# Mutations in an antibody Fv against a BrnT family toxin

Target, a BrnT family toxin from the Terrabacteria group: MDVHQVFNGPMIINSDDREYYGENRWIGTGFLGNTIVVVVFTEKYKDTIRIISARKANKHERKEFEQELAYRLG

Starting Fv, with heavy and light chains each numbered sequentially: VH: QVQLQQSGAELVKPGASVKISCKASGVTSDFSWINWVKQRPGKGLEWIGQISLSNGYTNYNGKFKGKATLTADKSSSTAYMQLSSLSSEDSAVYFCARGSGVGGFIGMDYWGQGTSVTVSS VL: DIQMTQTTSSLSASLGDRVTISCRASQDVRKFLNWYQQKPDGTVKLLIYYANKLESGVPSRFSGSGSGTDYSLTISNLEQEDIATYFCQQVRTVPYTFGGGTKLEIK

In silico complex, binder last:
């Protein structure tokens, strides 16, 4: 399953407070198929996203994502 | 370098439809999004919606659901917006603009030149 | 929808001045706030994203600040090329609404 597909759907993005070697680090939550995933990534030249990690959202993260997404769409 | 080239100006009758194209060149990312923005004189900017060039996923401003339809042709890196049931309120300049990888959180970093649509009675 | 308000619709300033353009959101936008420049010929360019991050190629005399509902764009050492209309845009929630714009003129 290609994790990059998460960037083609709705996402909730937050800044990670930590800098990563002079790059901004972001935490995104979004859909990968029917699964909600949490992706940590950096931007590079705005045309390149480097994924640091990806995992399934836990129950708390999924509820927060669903609530924020409903707020964003509602 | 990224460039967005839009199709030319349109003069159309009320009730008709128009389809505007936006061809992206120099794009190297599979997760680019094309946003569409309406600008009427004196009315500022309105965000219409966006479409992923990679898989055609869309987000719409609810105000434009039923008015605007966004499609894309991945092989030509071209996005399209069709405006239906045109009225004088649809007369405007329409921009396309690229949003990088995350649905616009980096902003719309490259803009097309705009396409003027004039709906004449 | 989140309403974006730029209360100053036009602004006159002198070359070399420091100007600040304000933008207020009707709801917290969590720094998901961009600034754009539209030149008189209609061309549009991203200046600032995520409230305070400078877009590549934009002169450092441009800066952004703010959080919550209150944001601003500051232009220091104003130059002739800065004649333009400036728009804020929130990107926290669909629809990604713009402010009404602030037209900057050099006197």
């Amino acid at each position: 399953m290609d994790v990059h597909q998460v960037f083609n759907g709705p996402m909730i993005i937050n800044s990670d407070d930590r800098e990563y070697y002079g790059e901004n680090r972001w935490i995104g939550t979004g859909f990968l198929g029917n699964t909600i995933v949490v992706v940590v990534f950096t931007e590079k030249y705005k045309d390149t996203i480097r994924i640091i990690s990806a995992r399934k959202a836990n129950k708390h993260e999924r509820k927060e994502f669903e609530q924020e997404l409903a707020y964003r769409l509602g | 370098q990224v460039q967005l080239q839009q199709s030319g100006a349109e003069l159309v009758k009320p009730g008709a439809s128009v389809k505007i194209s936006c061809k992206a060149s120099g794009v190297t990312s599979d997760f680019s999004w094309i946003n569409w923005v309406k600008q009427r004189p004196g009315k500022g900017l309105e965000w219409i919606g966006q479409i992923s060039l990679s898989n055609g996923y869309t987000n719409y401003n609810g105000k434009f659901k039923g008015k605007a339809t966004l499609t894309a042709d991945k092989s030509s890196s071209t996005a399209y917006m069709q405006l239906s049931s045109l009225s004088s309120e649809d007369s405007a300049v329409y921009f396309c603009a690229r949003g990088s990888g995350v649905g616009g959180f980096i902003g719309m970093d490259y803009w097309g030149q705009g396409t003027s649509v004039t709906v004449s009675s | 929808d989140i309403q974006m308000t730029q209360t100053t619709s036009s602004l006159s300033a002198s070359l070399g001045d420091r100007v600040t353009i304000s933008c207020r959101a009707s709801q917290d936008v969590r720094k998901f706030l961009n600034w754009y420049q539209q030149k008189p010929d209609g061309t549009v360019k991203l200046l600032i994203y995520y409230a305070n991050k400078l877009e590549s190629g934009v002169p450092s005399r441009f800066s952004g600040s703010g959080s919550g509902t209150d944001y601003s764009l500051t232009i220091s050492n104003l130059e002739q090329e800065d004649i333009a209309t400036y728009f804020c845009q929130q990107v926290r929630t669909v629809p990604y609404t713009f402010g009404g714009g602030t037209k900057l003129e050099i006197k």

All structures and effects on binding described here were computed, and should be read as plausible predictions rather than measurements.

Variant 1. For heavy S54N with heavy Y110L, predicted binding to the target was steady. Heavy N54 rested against target N8, where serine had made a hydrogen bond. Heavy L110 gave up the tyrosine's hydrogen bond and packing with target K46. Neither original interaction therefore seemed essential. The starting design remained the reference, the best design so far.

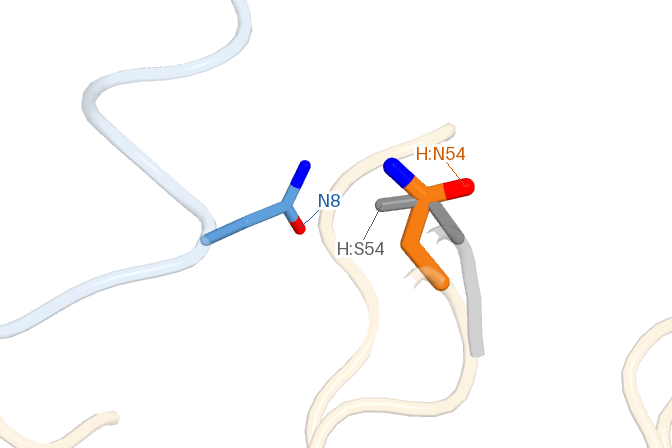
Heavy S54N beside target N8, with the old side chain in gray, the new one in orange and the target in blue. Here and below, any dashes link polar atoms that lie close in one sampled model; the text follows the consensus of the predictions, so the two can differ.

Variant 2. When heavy S54D, Y57F and Y110Q were introduced into the reference, predicted binding held about steady. Heavy S54 and Y110 had hydrogen-bonded to target N8 and K46, respectively, while heavy Y57 had no consistent partner. The variant could not be placed reliably on the target, leaving its contacts unknown, and it was not kept.

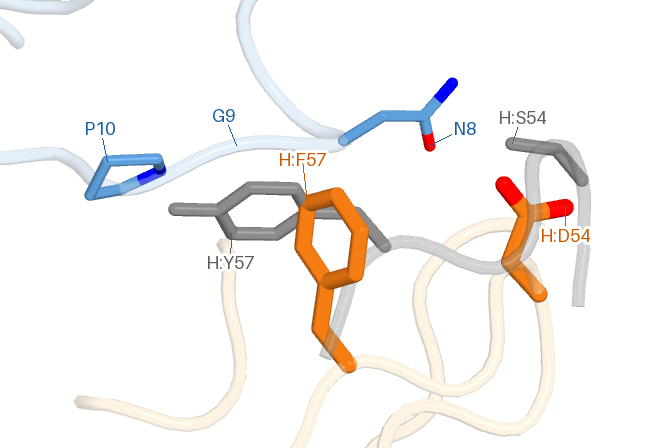
Heavy S54D and Y57F with target N8, G9 and P10.

Variant 3. Light T93Q was predicted to be strongly favorable for binding. In CDR-L3, threonine had lain against target R72 and hydrogen-bonded to its backbone. Glutamine bonded to the backbone of target Y71 instead and packed against both residues. Its longer reach probably let it cover more of this helix while retaining a polar anchor. This variant became the reference.

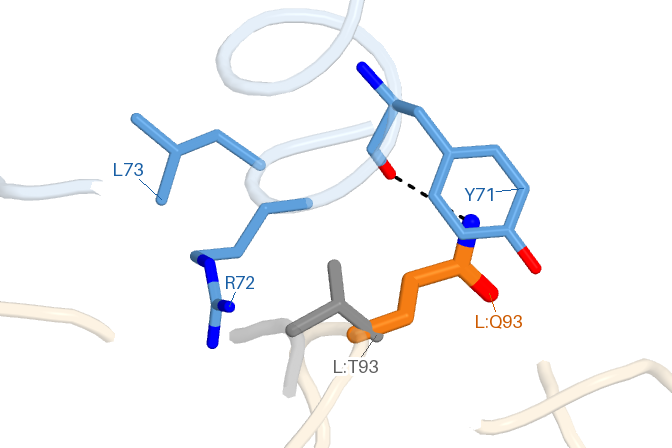
Light T93Q with target Y71, R72 and L73.

Variant 4. With heavy F105L, heavy I106F and light Y96W, the complex was expected to form about as readily. In CDR-H3, heavy L105 contacted target I13 and R72, and heavy F106 reached target I13, W26, F41 and E43, where isoleucine had only grazed E43. Light W96 had no stable partner, light F32 left target I13, and light V91 lost its backbone hydrogen bond to target R72. Gains and losses may have cancelled, and the reference was unchanged.

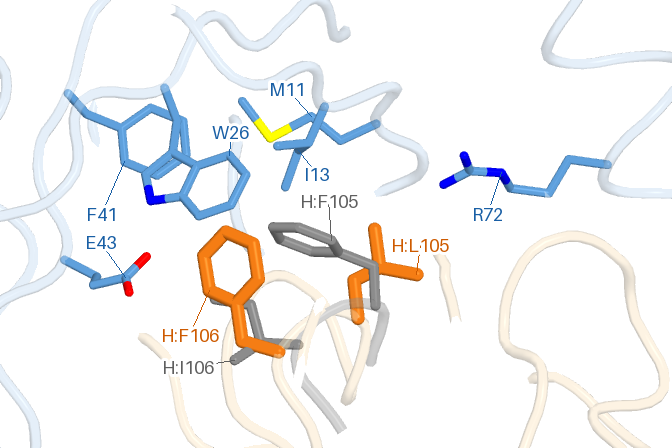
Heavy I106F and F105L with target I13, W26, F41, E43 and R72.

Variant 5. For heavy V102P, predicted binding was lower. Valine in CDR-H3 had sat against the hydrophobic target residues F7, I13 and F41. Proline kept the first two but exchanged F41 for M11. In this version of the loop, that exchange or proline's constrained backbone may have worsened the fit. The reference kept valine.

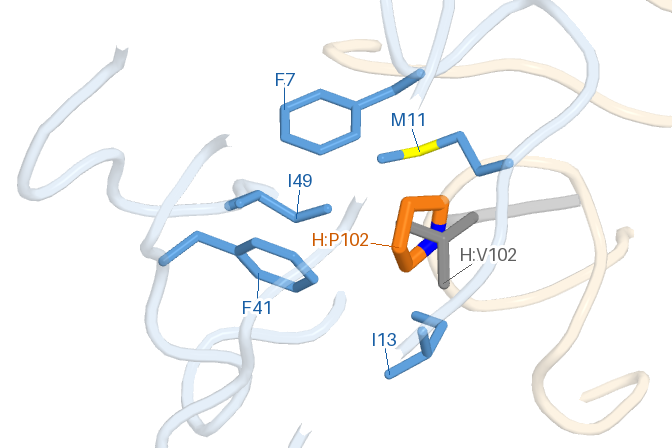
Heavy V102P with target F7, M11, I13 and F41.

Variant 6. When heavy G101L and light K53L were introduced, modelled binding held steady. Heavy L101 packed against target I49, which glycine had scarcely reached. Light L53 traded the lysine's hydrogen bond and packing with target N24 for contact with target W26. The added nonpolar contact brought no evident net benefit, and neither mutation was retained.

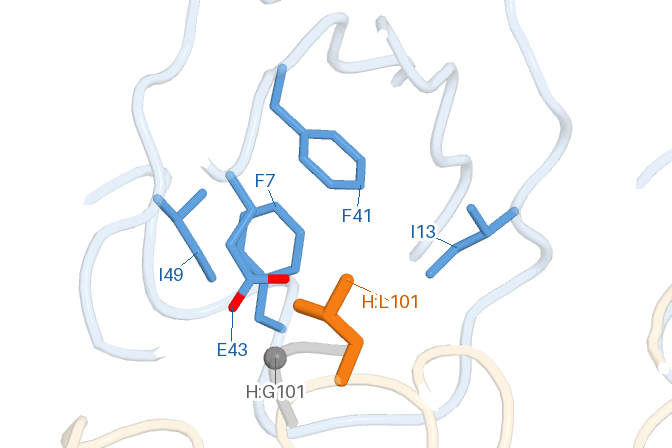
Heavy G101L with target F7, I13, F41, E43 and I49.

Variant 7. Heavy F31Y, S54T and I106R together were predicted to be unfavorable. Heavy Y31 stayed against target F7 and I49 and hydrogen-bonded to target H4, while heavy T54 touched target N8 without the serine's hydrogen bond. Heavy R106 formed a salt bridge with target E43, but heavy V102 lost target I13 and light V91 lost its bond to target R72. The new charge pair apparently did not offset the losses, and the variant was set aside.

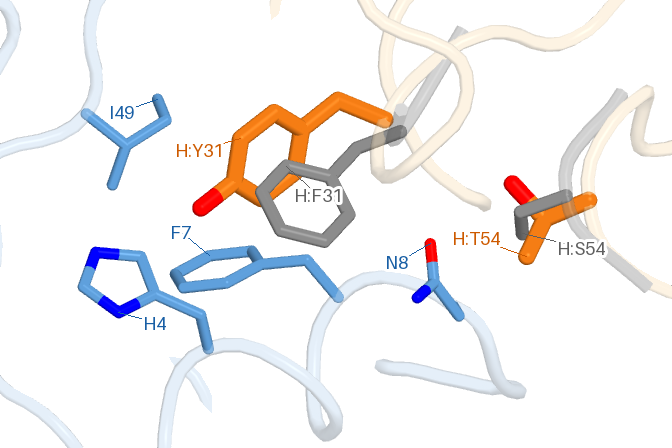
Heavy F31Y and S54T with target H4, F7, N8 and I49.

Variant 8. With heavy S52Y, light F32W and light R92Q, the complex was expected to form far less readily. Light R92 had formed a salt bridge with target E68, light F32 had lain on target I13, and heavy S52 had brushed target N8. Lost charge or crowding by larger rings could have been responsible, but no dependable model of the complex distinguished these possibilities. The reference stood.

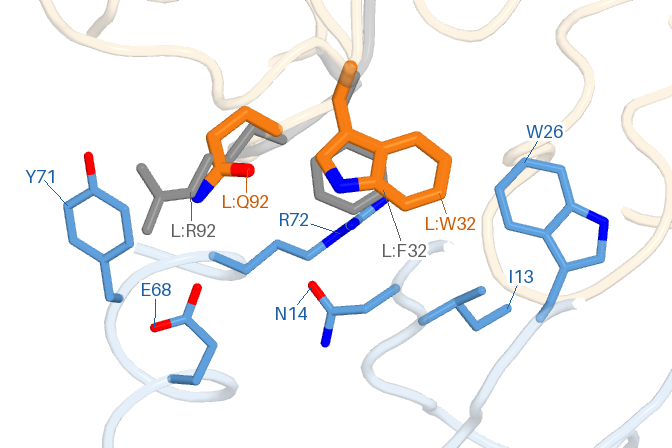
Light R92Q and F32W with target I13, N14, W26, E68, Y71 and R72.

Variant 9. For heavy T28S with light Q93T and Y96P, computed binding was lower. Light T93 still lay against target Y71 and R72 but lacked the glutamine's hydrogen bond to the Y71 backbone. Heavy S28 remained marginal to target D47, and light P96 lost a faint contact with target R72. Reversing variant 3 plausibly contributed to the decline, and the mutations were dropped.

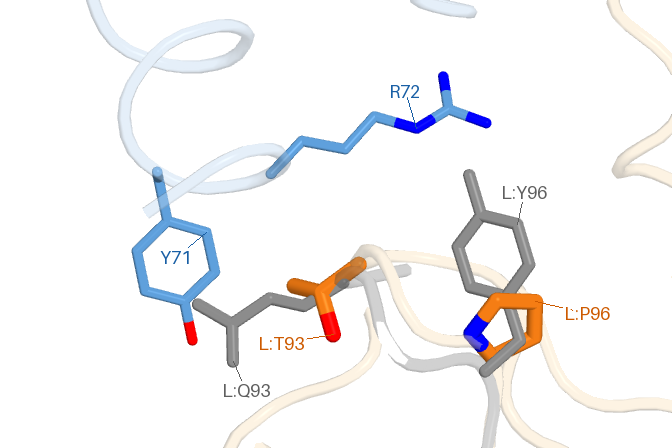
Light Q93T and Y96P with target Y71 and R72.

Variant 10. When heavy F31Y and I106F were introduced, predicted binding improved greatly. In CDR-H1, heavy Y31 preserved ring packing against target H4, F7 and I49 and added a hydrogen bond to the I49 backbone. Heavy F106 spread over target W26, F41 and E43, a largely aromatic strand surface that isoleucine had hardly used. Heavy W33 also gained contact with target G9, and heavy S52 a hydrogen bond to target N8. Neither mutation was tested alone, so the gain belonged to the pair, which entered the reference.

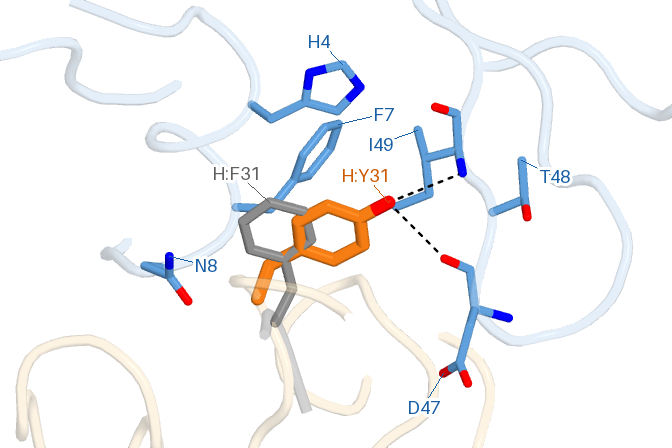
Heavy F31Y with target H4, F7, N8 and I49.

Variant 11. Heavy V102P, heavy F105L and light Q93R were together predicted to be favorable. The Fv shifted on the target. Heavy P102 met target F7, G9 and M11 rather than F7, I13 and F41, and heavy L105 moved from target I13 and R72 to W26 and F41. Light R93 gave up the bond to the target Y71 backbone and replaced light R30 as a salt-bridge partner of target E68. Proline alone had been unfavorable in variant 5, so its effect apparently depended on its surroundings, perhaps on other residues covering target F41. All three mutations were carried into the reference.

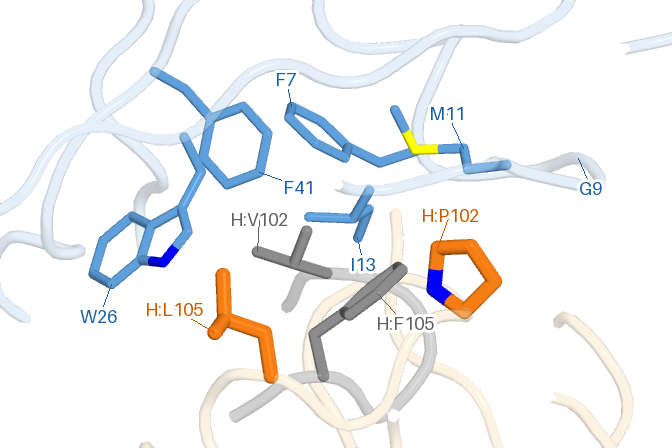
Heavy V102P and F105L with target F7, G9, M11, I13, W26 and F41, the old binder overlaid on the new pose.

Variant 12. With heavy S54A, heavy F106V and light R93E, the complex was expected to form much less readily. No trustworthy placement emerged, so any explanation rested on the old contacts. Valine probably could not span the surface under heavy F106, and light E93 would have put a negative charge near target E68. Heavy S54 had only skimmed target Q5 and N8. The variant was discarded.

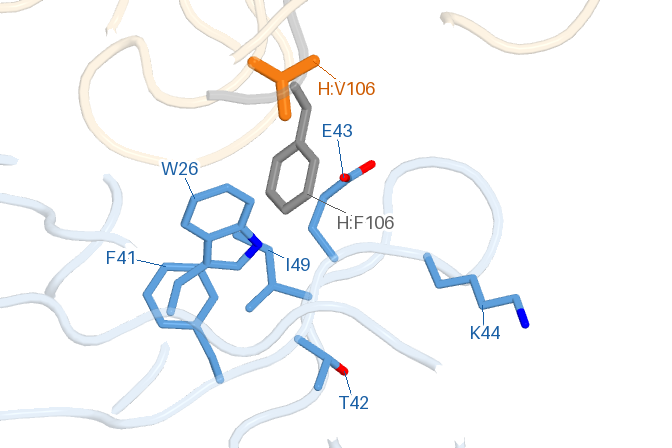
Heavy F106V with target W26, F41, E43, K44 and I49.

Variant 13. For heavy D30L with light Y50L, predicted binding was far lower. Heavy L30 kept a backbone hydrogen bond to target N8 but could not replace the aspartate's bond to target Q5. Heavy T28, Y31 and S52 also lost hydrogen bonds, while light L50 still contacted target W26. Erosion of the polar network around CDR-H1 was a possible cause, as was removal of the tyrosine ring. The reference was retained.

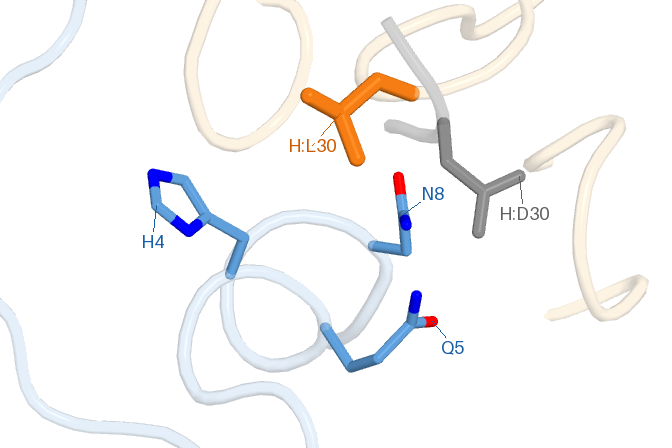
Heavy D30L with target H4, Q5 and N8.

Variant 14. When heavy Y31S and light Y96D were introduced, modelled binding declined sharply. Heavy S31 hydrogen-bonded to target N8 but surrendered the tyrosine's contacts with target H4, F7 and I49. The Fv moved, and heavy T28, D30 and W33 lost hydrogen bonds. Light D96 gained a salt bridge with target R72, which seemingly could not compensate for the missing ring and its neighbors' bonds. Neither mutation was kept.

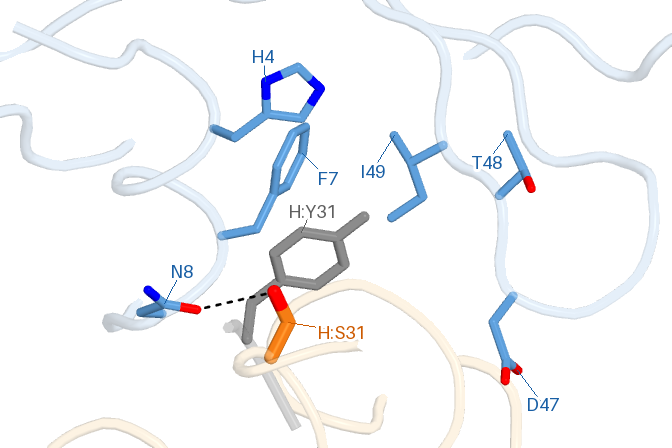
Heavy Y31S with target H4, F7, N8 and I49.

Variant 15. Light F32L was predicted to be unfavorable. The CDR-L1 phenylalanine had covered target I13, N14, S15 and W26, whereas leucine made only glancing contact with I13. A salt bridge appeared between light K31 and target D17, but another disappeared between light K53 and target E43. A flat ring probably suited this strand surface better than a branched side chain, and phenylalanine stayed.

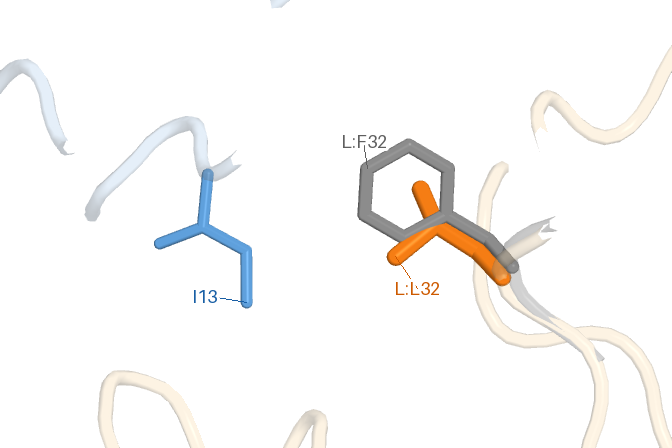
Light F32L with target I13, the old binder overlaid on the new pose.

Variant 16. With heavy S100R and light Y50V, the complex was expected to form far less readily. Heavy S100 had sat at the edge of target K44, D47 and I49. Arginine reached a salt bridge with target E43 but also approached the positive target K46. Light V50 remained against target W26, while heavy T28 and D30 lost hydrogen bonds. Repulsion, those lost bonds or the missing tyrosine may have contributed, and the reference stood.

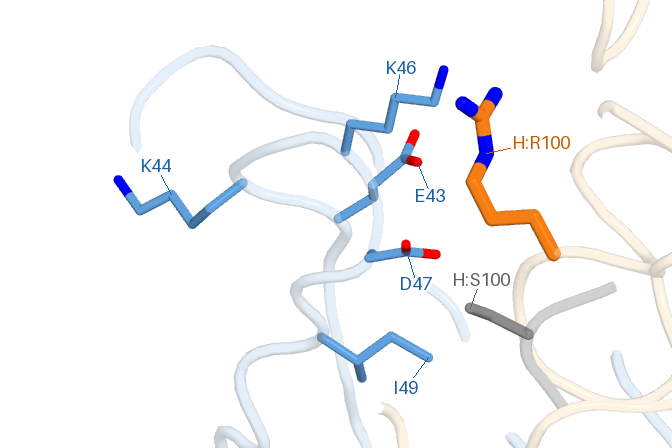
Heavy S100R with target E43, K44, K46, D47 and I49.

Variant 17. For light V94S, computed binding was lower. Valine in CDR-L3 had packed against target R72, whereas the smaller, polar serine only brushed target Y71 and R72. Heavy N59 also lost its hydrogen bond to target R72, suggesting that valine helped position the arginine. Heavy D30 and S52 lost hydrogen bonds as well. Valine was retained.

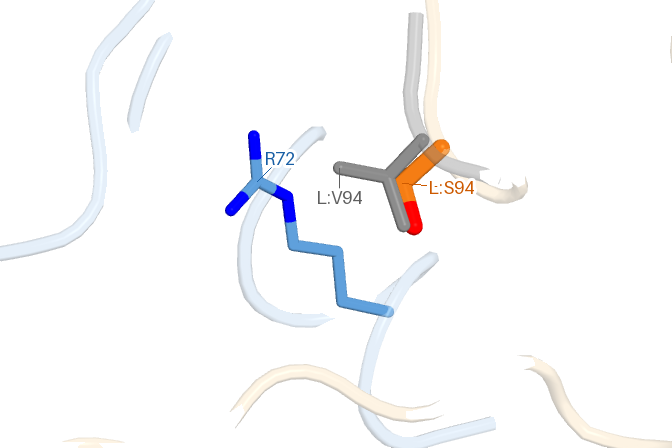
Light V94S with target R72.

Variant 18. When heavy S29Y and N55M were introduced, predicted binding declined steeply. Heavy S29 had hydrogen-bonded to target D47, and heavy N55 to the backbone of target N8. Both replacements touched the same partners without those bonds. The Fv shifted, and heavy T28 and D30 lost hydrogen bonds too, suggesting that bulkier residues fitted poorly at one or both sites. The variant was not adopted.

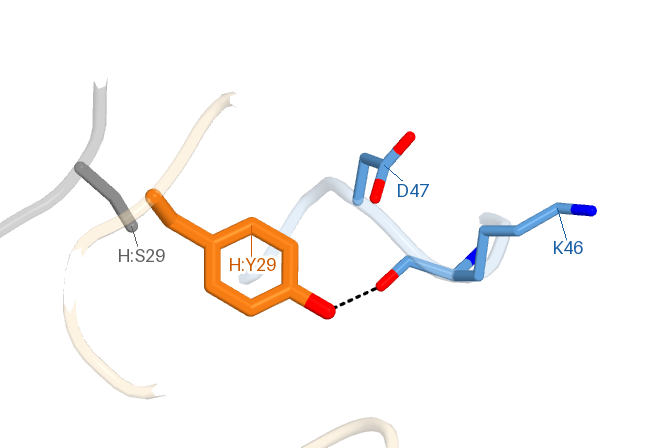
Heavy S29Y with target K46 and D47.

The best design overall was variant 11, which was predicted to bind far better than the start and had a confidently modelled interface. It carried heavy F31Y, V102P, F105L and I106F, together with light T93R.

Final sequence: VH: QVQLQQSGAELVKPGASVKISCKASGVTSDYSWINWVKQRPGKGLEWIGQISLSNGYTNYNGKFKGKATLTADKSSSTAYMQLSSLSSEDSAVYFCARGSGPGGLFGMDYWGQGTSVTVSS VL: DIQMTQTTSSLSASLGDRVTISCRASQDVRKFLNWYQQKPDGTVKLLIYYANKLESGVPSRFSGSGSGTDYSLTISNLEQEDIATYFCQQVRRVPYTFGGGTKLEIK

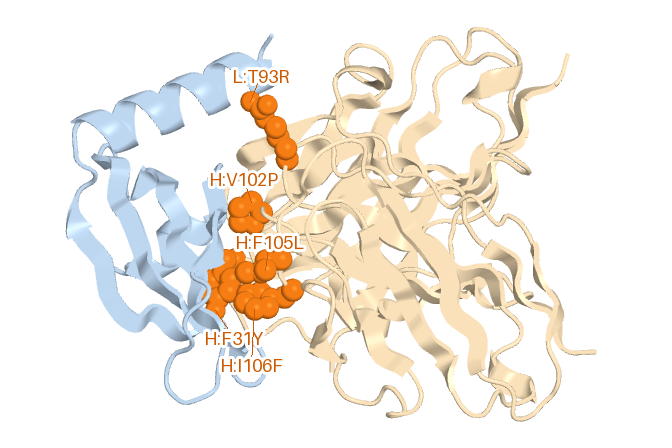
The final complex, with the target in pale blue, the binder in pale orange and side chains that differ from the start as orange spheres.

Against this target, the predictions favored aromatic anchors bordered by polar contacts. These were tyrosine at heavy 31 against target H4, F7 and I49, phenylalanine at heavy 106 over target W26 and F41, and phenylalanine at light 32 along target I13 to S15. The first two were favored as a pair. At the target helix bearing E68, Y71 and R72, the predictions preferred valine to serine at light 94 and a long hydrogen-bond donor at light 93. Glutamine there helped on its own, and arginine was favored alongside heavy P102 and L105.

The predictions also favored keeping small polar residues at heavy 29, 30 and 55, facing target D47, Q5 and N8, and tyrosine at light 50, although that evidence came from combined mutations. They disfavored variants that shrank the aromatic anchors, removed the charge of light R92, or placed like charges near target E68 or K46. A new salt bridge was not enough to improve predicted binding in variants that disturbed the anchors or added such repulsion.